# Interface substitutions in a nanobody designed against an acyl carrier protein

Target, an acyl carrier protein from Actinomycetes: MPAADPSLSTRLRGMSAGERERLLLDVVTECTSSVLGYHDPAELEPDLTFPEAGVDSLTATEIRGRIAARIGVPVPRARFDAGTTLAEAAVILAALVAEAHEASDV

Starting nanobody, numbered sequentially along its chain: QVQLQESGGGLVQPGGSLRLSCAASGSVSGLGWVGWYRQPPGKQREWVATIGVLGTITYADSVKGRFAISRDNAKNTVYLQMNDLKPEDTAVYYCNARYFLERSWGQGTQVTVSS

Co-folded model of the target and the binder:
């Protein structure tokens, strides 16, 4: 059987800050579209807030859980609010990844 | 800036197969999600299939079971295997990827399914 793919967290550690934000926007978009049942993820524009995309408290919890599992970093509810856009979420996630890297180096 | 180039189109008989490629180049270290779209003659561009950075795959109903999307991250390339082709699959096929807040399109590759 083929080995499991390397975790996304390993890829993120090897990227520049700007590339990390770009990839994490794609991760947010994919997880959100999957949970909400969008056919084409391109329908989720980066400037939408999560409520505008159709996310509620139950789906938000599912989306954060999927993201956390894939990036290998906790995604605390407190870092997000109803005004957060998908693009802003990517910035927040990039910061969480960077914080996790800094904690490991200490 | 990502630059995309489609290839693999051509003329094929109904029931035939083609494999399209979407190769990325430029200032990207790797693709995120990539979508295939098509524009039939005289019609609007329509979505066909998407493969995400996490491996989620979705298809338009009209192509489910006949088309298969895949990716090779080492080559920054996404493929669309098209089987059991029908005349209504005739279109210019485009790939599209998001690079940060902008979307990038390829030039397109013509697929013609005709007797």
């Amino acid at each position: 059987m083929p080995a499991a793919d390397p975790s996304l967290s390993t890829r993120l550690r090897g990227m520049s800050a700007g590339e990390r934000e770009r990839l994490l926007l794609d991760v947010v978009t994919e997880c959100t579209s999957s949970v909400l049942g969008y056919h084409d993820p391109a329908e989720l524009e980066p400037d939408l807030t999560f409520p505008e995309a159709g996310v509620d408290s139950l789906t938000a919890t599912e989306i954060r859980g999927r993201i956390a599992a894939r990036i290998g970093v906790p995604v605390p509810r407190a870092r997000f609010d109803a005004g957060t856009t998908l693009a802003e979420a990517a910035v927040i996630l990039a910061a969480l990844v960077a914080e996790a890297h800094e904690a490991s180096d200490v | 800036q990502v630059q995309l180039q489609e290839s693999g189109g051509g003329l094929v008989q109904p029931g035939g197969s083609l494999r399209l490629s979407c190769a990325a180049s430029g200032s990207v270290s790797g693709l995120g999600w990539v979508g295939w779209y098509r524009q039939p003659p005289g019609k609007q561009r329509e979505w066909v299939a998407t493969i995400g950075v996490l491996g989620t795959i979705t298809y338009a109903d009209s192509v489910k079971g006949r088309f298969a999307i895949s990716r090779d991250n080492a080559k920054n390339t996404v493929y669309l295997q098209m089987n059991d082709l029908k005349p209504e699959d005739t279109a210019v096929y485009y790939c599209n990827a998001r690079y940060f807040l902008e979307r990038s399109w390829g030039q397109g590759t013509q697929v013609t399914v005709s007797s």

All structures and binding outcomes below are predictions from a modelled interface, not measurements.

## CDR2 and neighbouring CDR1 positions

In the first step, following the binder substitutions Gly52 to Ser and Leu54 to Ile, the nanobody was predicted to bind far less tightly than the starting design, which remained the reference. Gly52 had only grazed target Glu30, whereas Leu54 had rested against target Val27, Glu30 and Arg70, with backbone hydrogen bonds to the last two. A β-branched isoleucine may have strained this loop, but the variant could not be placed reliably and neither change was tested alone.

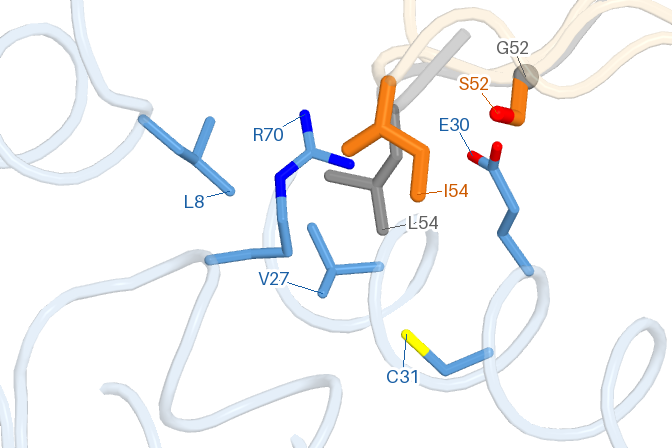
Leu54 to Ile and Gly52 to Ser overlaid on the reference pose, with old side chains gray, new ones orange, and target Val27, Glu30 and Arg70 blue. These views use one predicted model apiece and draw its polar contacts as dashes; the text counts only contacts that most of the models share.

The variant carrying Trp33 to Gln and Thr56 to Lys was expected to bind less tightly than the reference. Trp33 had covered target Asp26 and Ala42, and Thr56 had hydrogen-bonded to target Glu30 through both backbone and side chain. No dependable pose emerged, although losing either the aromatic surface or the hydroxyl could have been costly.

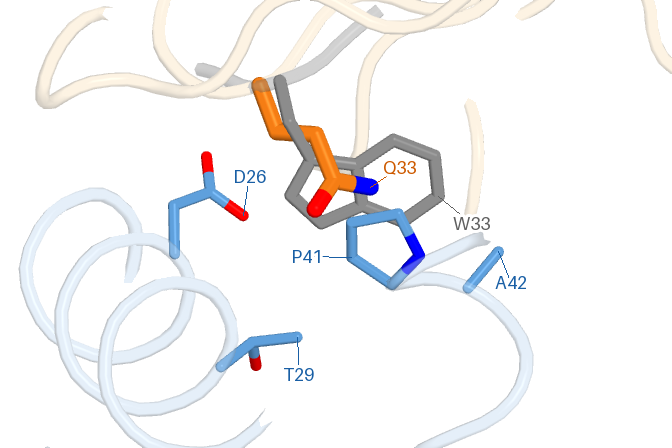
Trp33 to Gln beside target Asp26, Thr29, Pro41 and Ala42.

Put simply, Ser29 to Asn with Leu54 to Pro made predicted binding much weaker. Ser29 had formed a hydrogen bond with target Glu19. Proline lacks an amide hydrogen and restricts the backbone, so it plausibly disturbed the main-chain bonding at position 54, though the variant's placement was too uncertain to confirm this.

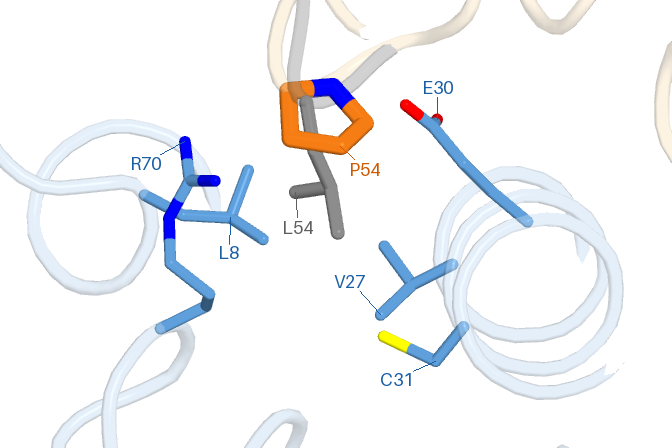
Leu54 to Pro overlaid on the reference pose, near target Val27, Glu30 and Arg70.

Following Thr50 to Met and Thr58 to Leu, computed binding fell sharply. Thr50 had lain against target Pro41, and Thr58 had hydrogen-bonded to the backbone of target His39. Both replacements were larger and lacked a hydroxyl, suggesting crowding or a lost polar contact, but the complex could not be modelled with confidence.

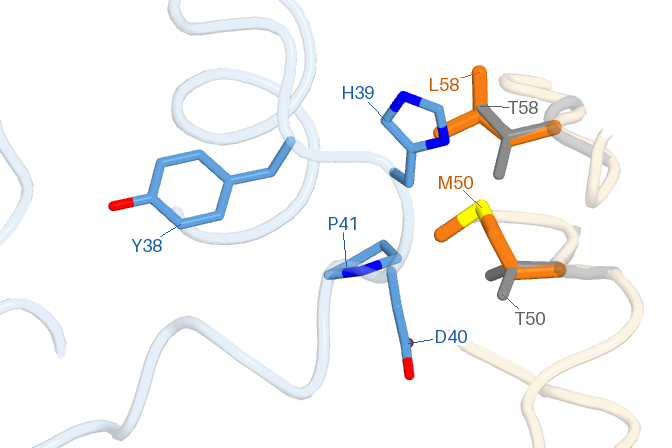
Thr50 to Met and Thr58 to Leu overlaid on the reference pose, near target His39, Asp40 and Pro41.

## Contacts across the three CDR loops

The Gly55 to Arg and Tyr99 to Val variant was expected to bind about as well as the reference, and was not retained. Arg55 formed a salt bridge with target Asp5 in place of the glycine's backbone hydrogen bond to target Glu30. Val99 scarcely reached target Arg22, against which the tyrosine had leaned, and binder Gly30 lost its backbone bond to that arginine. The gain and the losses may have cancelled.

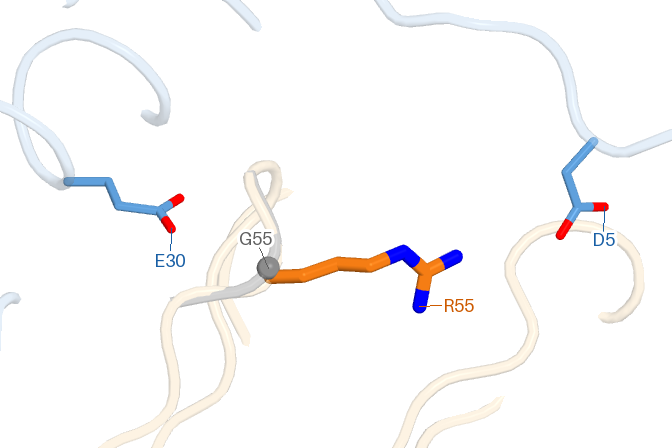
Gly55 to Arg with target Asp5 and Glu30.

Together, Val53 to His and Thr56 to Lys made the modelled binder hold the target far less tightly. Val53 had nestled among target Leu23, Asp26 and Val27 while its backbone bonded to target Glu30. A larger, more polar histidine may have fitted this partly hydrophobic patch poorly, and lysine again removed the Thr56 hydroxyl. No reliable structure was available to distinguish these explanations.

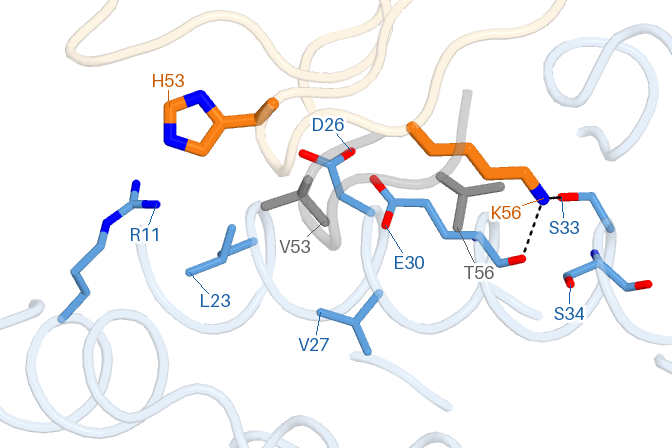
Val53 to His and Thr56 to Lys near target Leu23, Asp26, Val27 and Glu30.

Following Tyr99 to Trp and Phe100 to Ala, predicted binding was essentially unchanged, and the reference stood. Trp99 preserved the contact with target Arg22. Phe100 had only brushed target Gly18, Glu21, Arg22 and Leu25, so little was apparently sacrificed when Ala100 made no lasting contact. Elsewhere, binder Arg98 gained packing against target Thr29 and a hydrogen bond to the backbone of target Leu44, while binder Gly30 lost its bond to target Arg22.

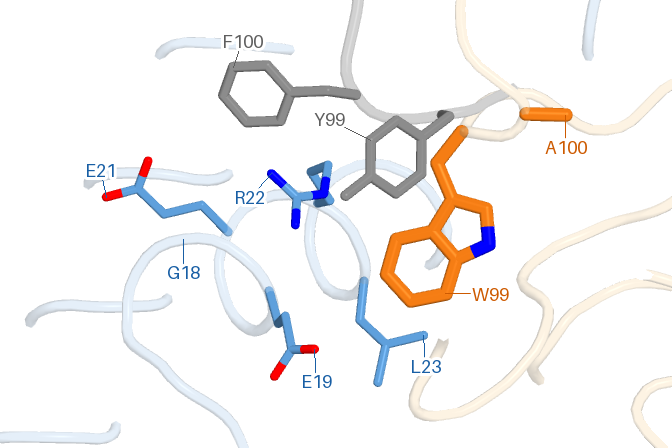
Tyr99 to Trp and Phe100 to Ala beside target Gly18, Glu21 and Arg22.

The Gly30 to Glu and Thr50 to Arg variant was expected to bind far less tightly than the reference. Gly30 had bonded through its backbone to target Arg22, and Thr50 had touched target Pro41. Long, charged side chains may have lacked room at these close approaches, although the variant's orientation remained unresolved.

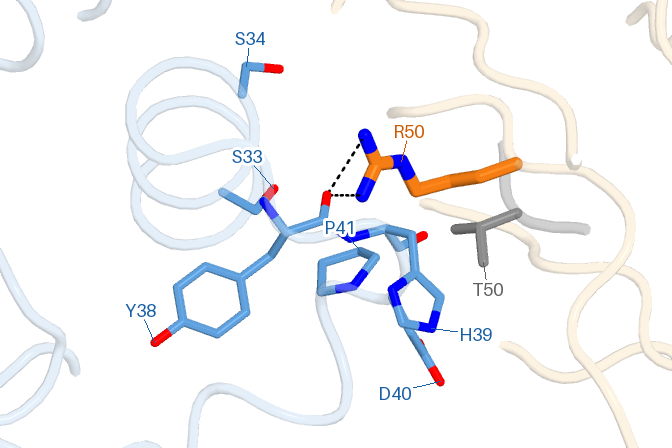
Thr50 to Arg near target Tyr38, His39, Asp40 and Pro41.

In short, Ser29 to Phe with Trp33 to Ile tightened predicted binding, and this variant became the reference. Phe29 exchanged the serine's hydrogen bond to target Glu19 for packing against target Met15 and Glu19. Ile33 kept the tryptophan's contact with target Asp26 and met target Thr29 and Pro41 instead of Ala42. Binder Arg98 also gained a hydrogen bond to the backbone of target Leu44. Better nonpolar fit probably contributed, but the two substitutions were not separated.

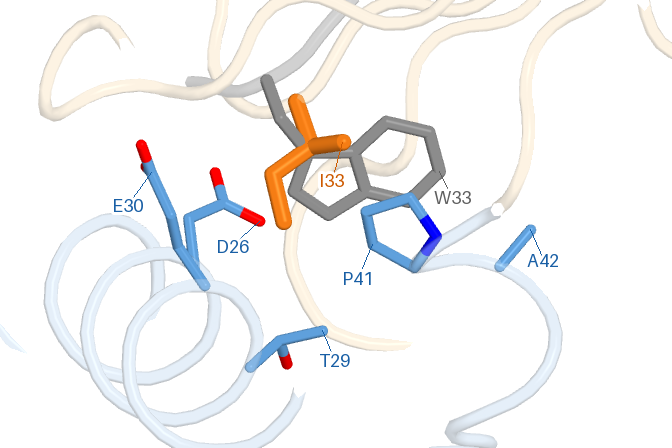
Trp33 to Ile among target Asp26, Thr29, Pro41 and Ala42.

## The surface around target Glu30

Following Ile33 to Arg, Gly52 to Asp and Arg103 to Ser, the nanobody was predicted to bind much less tightly. No trustworthy pose was obtained, and each change offered a possible cause. Arginine replaced a compact side chain seated against target Asp26, Thr29 and Pro41, while aspartate introduced negative charge near target Glu30. Arg103 had supplied a salt bridge to target Glu45 and a hydrogen bond to the backbone of target Ala42, both probably beyond a serine's reach.

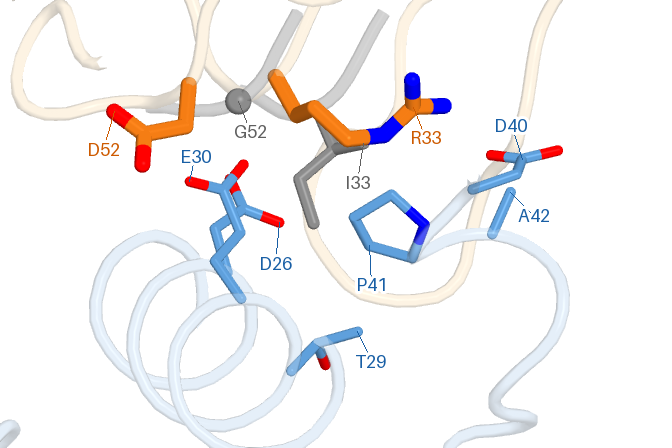
Ile33 to Arg and Gly52 to Asp near target Asp26, Thr29, Glu30 and Pro41.

The variant combining Thr50 to Ser, Gly52 to Tyr and Thr56 to Glu was expected to bind more tightly than the reference, and replaced it. Ser50 maintained contact with target Pro41. Where glycine had offered almost nothing, Tyr52 spanned target Glu30, Ser33 and Pro41 and hydrogen-bonded to Ser33. Glu56 retained the backbone bond and packing with target Glu30 and added packing and a hydrogen bond with target Ser34. However, it replaced the threonine's side-chain bond to Glu30 with a close approach of like charges, a cost that the new contacts apparently outweighed.

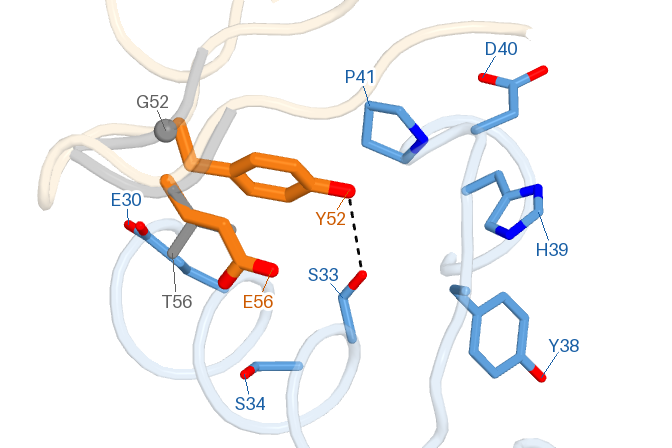
Thr56 to Glu and Gly52 to Tyr beside target Glu30, Ser33, Ser34 and Pro41.

Put simply, Phe29 to Ser with Leu54 to Met left modelled binding much as before, and the pair was not adopted. Ser29 hardly touched target Glu19 and Arg22, which the phenylalanine had covered in this reference. Met54 kept the leucine's contacts and also reached target Leu8, while binder Glu56 lost its hydrogen bond to target Ser34. Opposing effects may have masked one another.

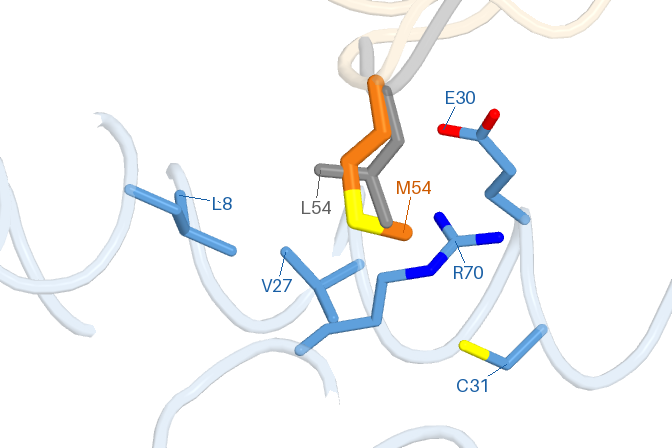
Leu54 to Met among target Leu8, Val27, Glu30 and Arg70.

Following Leu54 to Met and Glu56 to Leu, the nanobody was predicted to bind more tightly, and both substitutions entered the reference. Met54 again added target Leu8 to its contacts with target Val27, Glu30 and Arg70. Leu56 gave up the hydrogen bond to target Ser34 but still lay against Glu30 and Ser34, with the backbone bond to Glu30 intact. Relief of charge repulsion and the methionine's longer reach could both have helped.

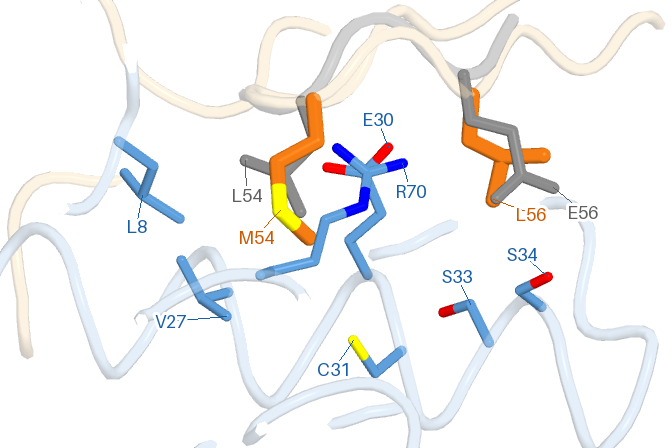
Leu54 to Met and Glu56 to Leu near target Leu8, Val27, Glu30 and Ser34.

## CDR1 and the surrounding loop contacts

The Phe29 to Tyr and Tyr59 to Phe variant was expected to bind about as well as the reference, which was kept. Phe29 had contacted target Met15, Glu19, Arg22 and Leu23, whereas Tyr29 met only Glu19, and binder Gly30 lost its backbone bond to Arg22. Either ring at position 59 merely skimmed target His39. The reduced contacts did not explain the unchanged prediction.

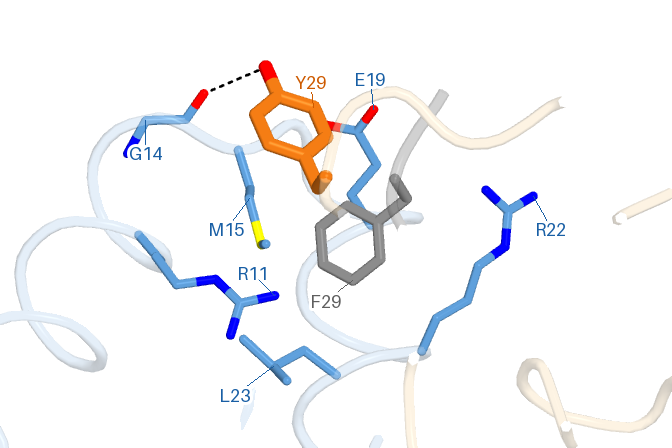
Phe29 to Tyr beside target Met15, Glu19, Arg22 and Leu23.

Taken together, Leu56 to Ala and Phe100 to Met greatly weakened computed binding. Ala56 still touched target Glu30 but lost the backbone bond to it and the contact with target Ser34. Phe100 had by this stage settled against target Glu21, Arg22 and Leu25, whereas Met100 only grazed target Gly18 and Arg22. Thinner packing in two loops at once was a likely cause.

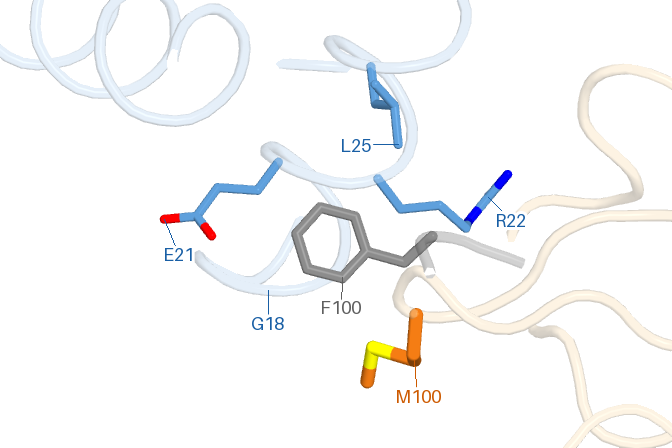
Phe100 to Met near target Gly18, Glu21, Arg22 and Leu25.

Following Phe29 to Thr and Tyr52 to Gly, the nanobody was predicted to bind less tightly. Thr29 touched target Glu19 and hydrogen-bonded to target Arg22, but lacked the ring's broad coverage. Gly52 gave up the tyrosine's packing against target Glu30, Ser33 and Pro41, along with its hydrogen bonds to Ser33 and the backbone of target His39. Binder Thr58 and Phe100 also lost packing against target His39 and Leu25, respectively. A hydrogen bond gained between binder Arg103 and the backbone of target Ala42 apparently did not compensate.

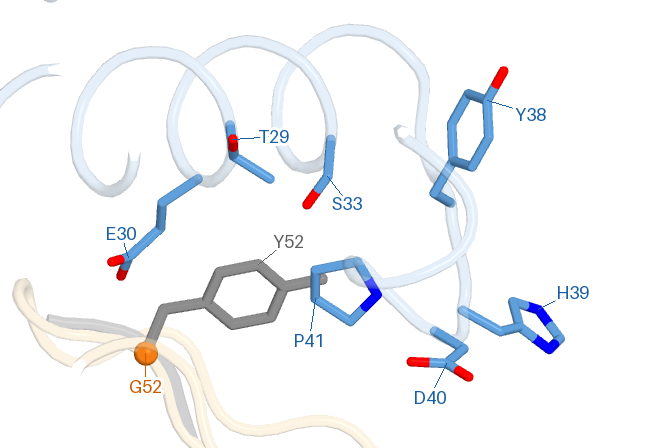
Tyr52 to Gly beside target Glu30, Ser33, His39 and Pro41.

The variant with Phe29 to Trp, Gly32 to Arg and Ile33 to Lys was expected to bind far less tightly than the reference. It enlarged the ring that had lain between target Met15 and Leu23, put arginine where glycine had lightly touched target Arg22 and Asp26, and replaced the isoleucine seated on target Asp26, Thr29 and Pro41. Crowding, burial of charge or repulsion from Arg22 were all plausible, but no credible pose was found.

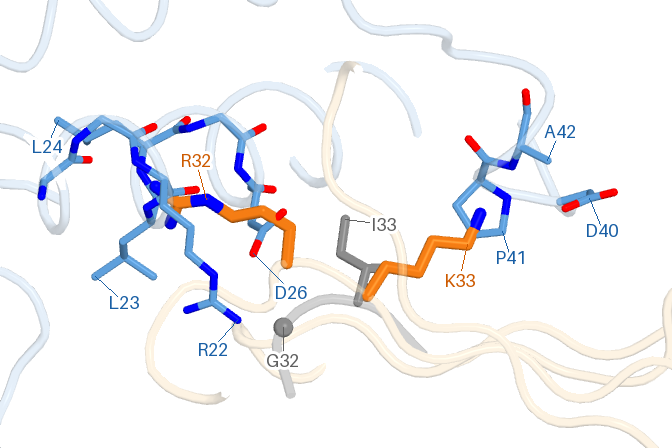
Ile33 to Lys and Gly32 to Arg overlaid on the reference pose, near target Arg22, Asp26 and Pro41.

## The interface as a whole

The best design was the reference established in step 13, which was predicted to bind far more tightly than the starting nanobody. It carried Ser29 to Phe, Trp33 to Ile, Thr50 to Ser, Gly52 to Tyr, Leu54 to Met and Thr56 to Leu, and its interface was modelled with confidence.

Final sequence: QVQLQESGGGLVQPGGSLRLSCAASGSVFGLGIVGWYRQPPGKQREWVASIYVMGLITYADSVKGRFAISRDNAKNTVYLQMNDLKPEDTAVYYCNARYFLERSWGQGTQVTVSS

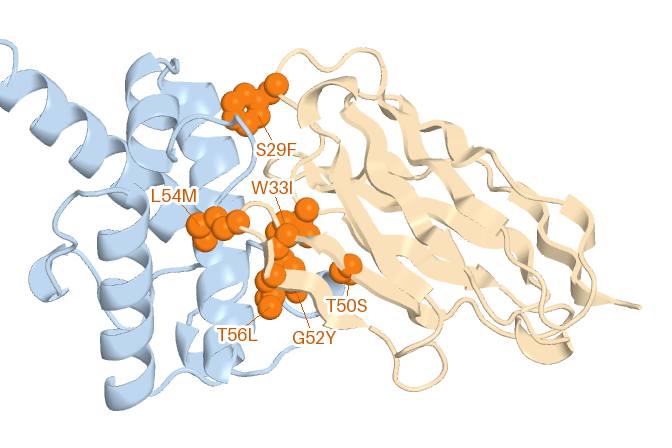
The final complex, with the target pale blue, the binder pale orange and the side chains that differ from the start as orange spheres.

The predictions favored a binder whose backbone at positions 53 to 56 hydrogen-bonded to target Glu30, with nonpolar side chains around it: Val53 against target Val27, Met54 reaching target Leu8, and Leu56 extending to target Ser34. They also favored Tyr52, for both packing and hydrogen bonding, together with a small residue at 50 and a compact hydrophobic one at 33, all meeting target Pro41. Aromatic residues at 29, 99 and 100 flanked target Arg22, although some variants at these positions were tolerated. Binder Tyr37, Trp47 and Thr58 engaged the target's His39–Asp40 segment, while Arg98 bonded to target Thr29 and Leu44 and Arg103 paired with target Glu45.

The predictions disfavored variants with long charged residues at binder positions 30, 32 or 33, bulky ones at 50, histidine at 53, proline or isoleucine at 54, or lysine or alanine at 56. Acidic side chains beside target Glu30 also appeared best avoided, although one was accommodated at 56 within an improved variant. Because substitutions were always combined, these preferences remained inferences about individual positions.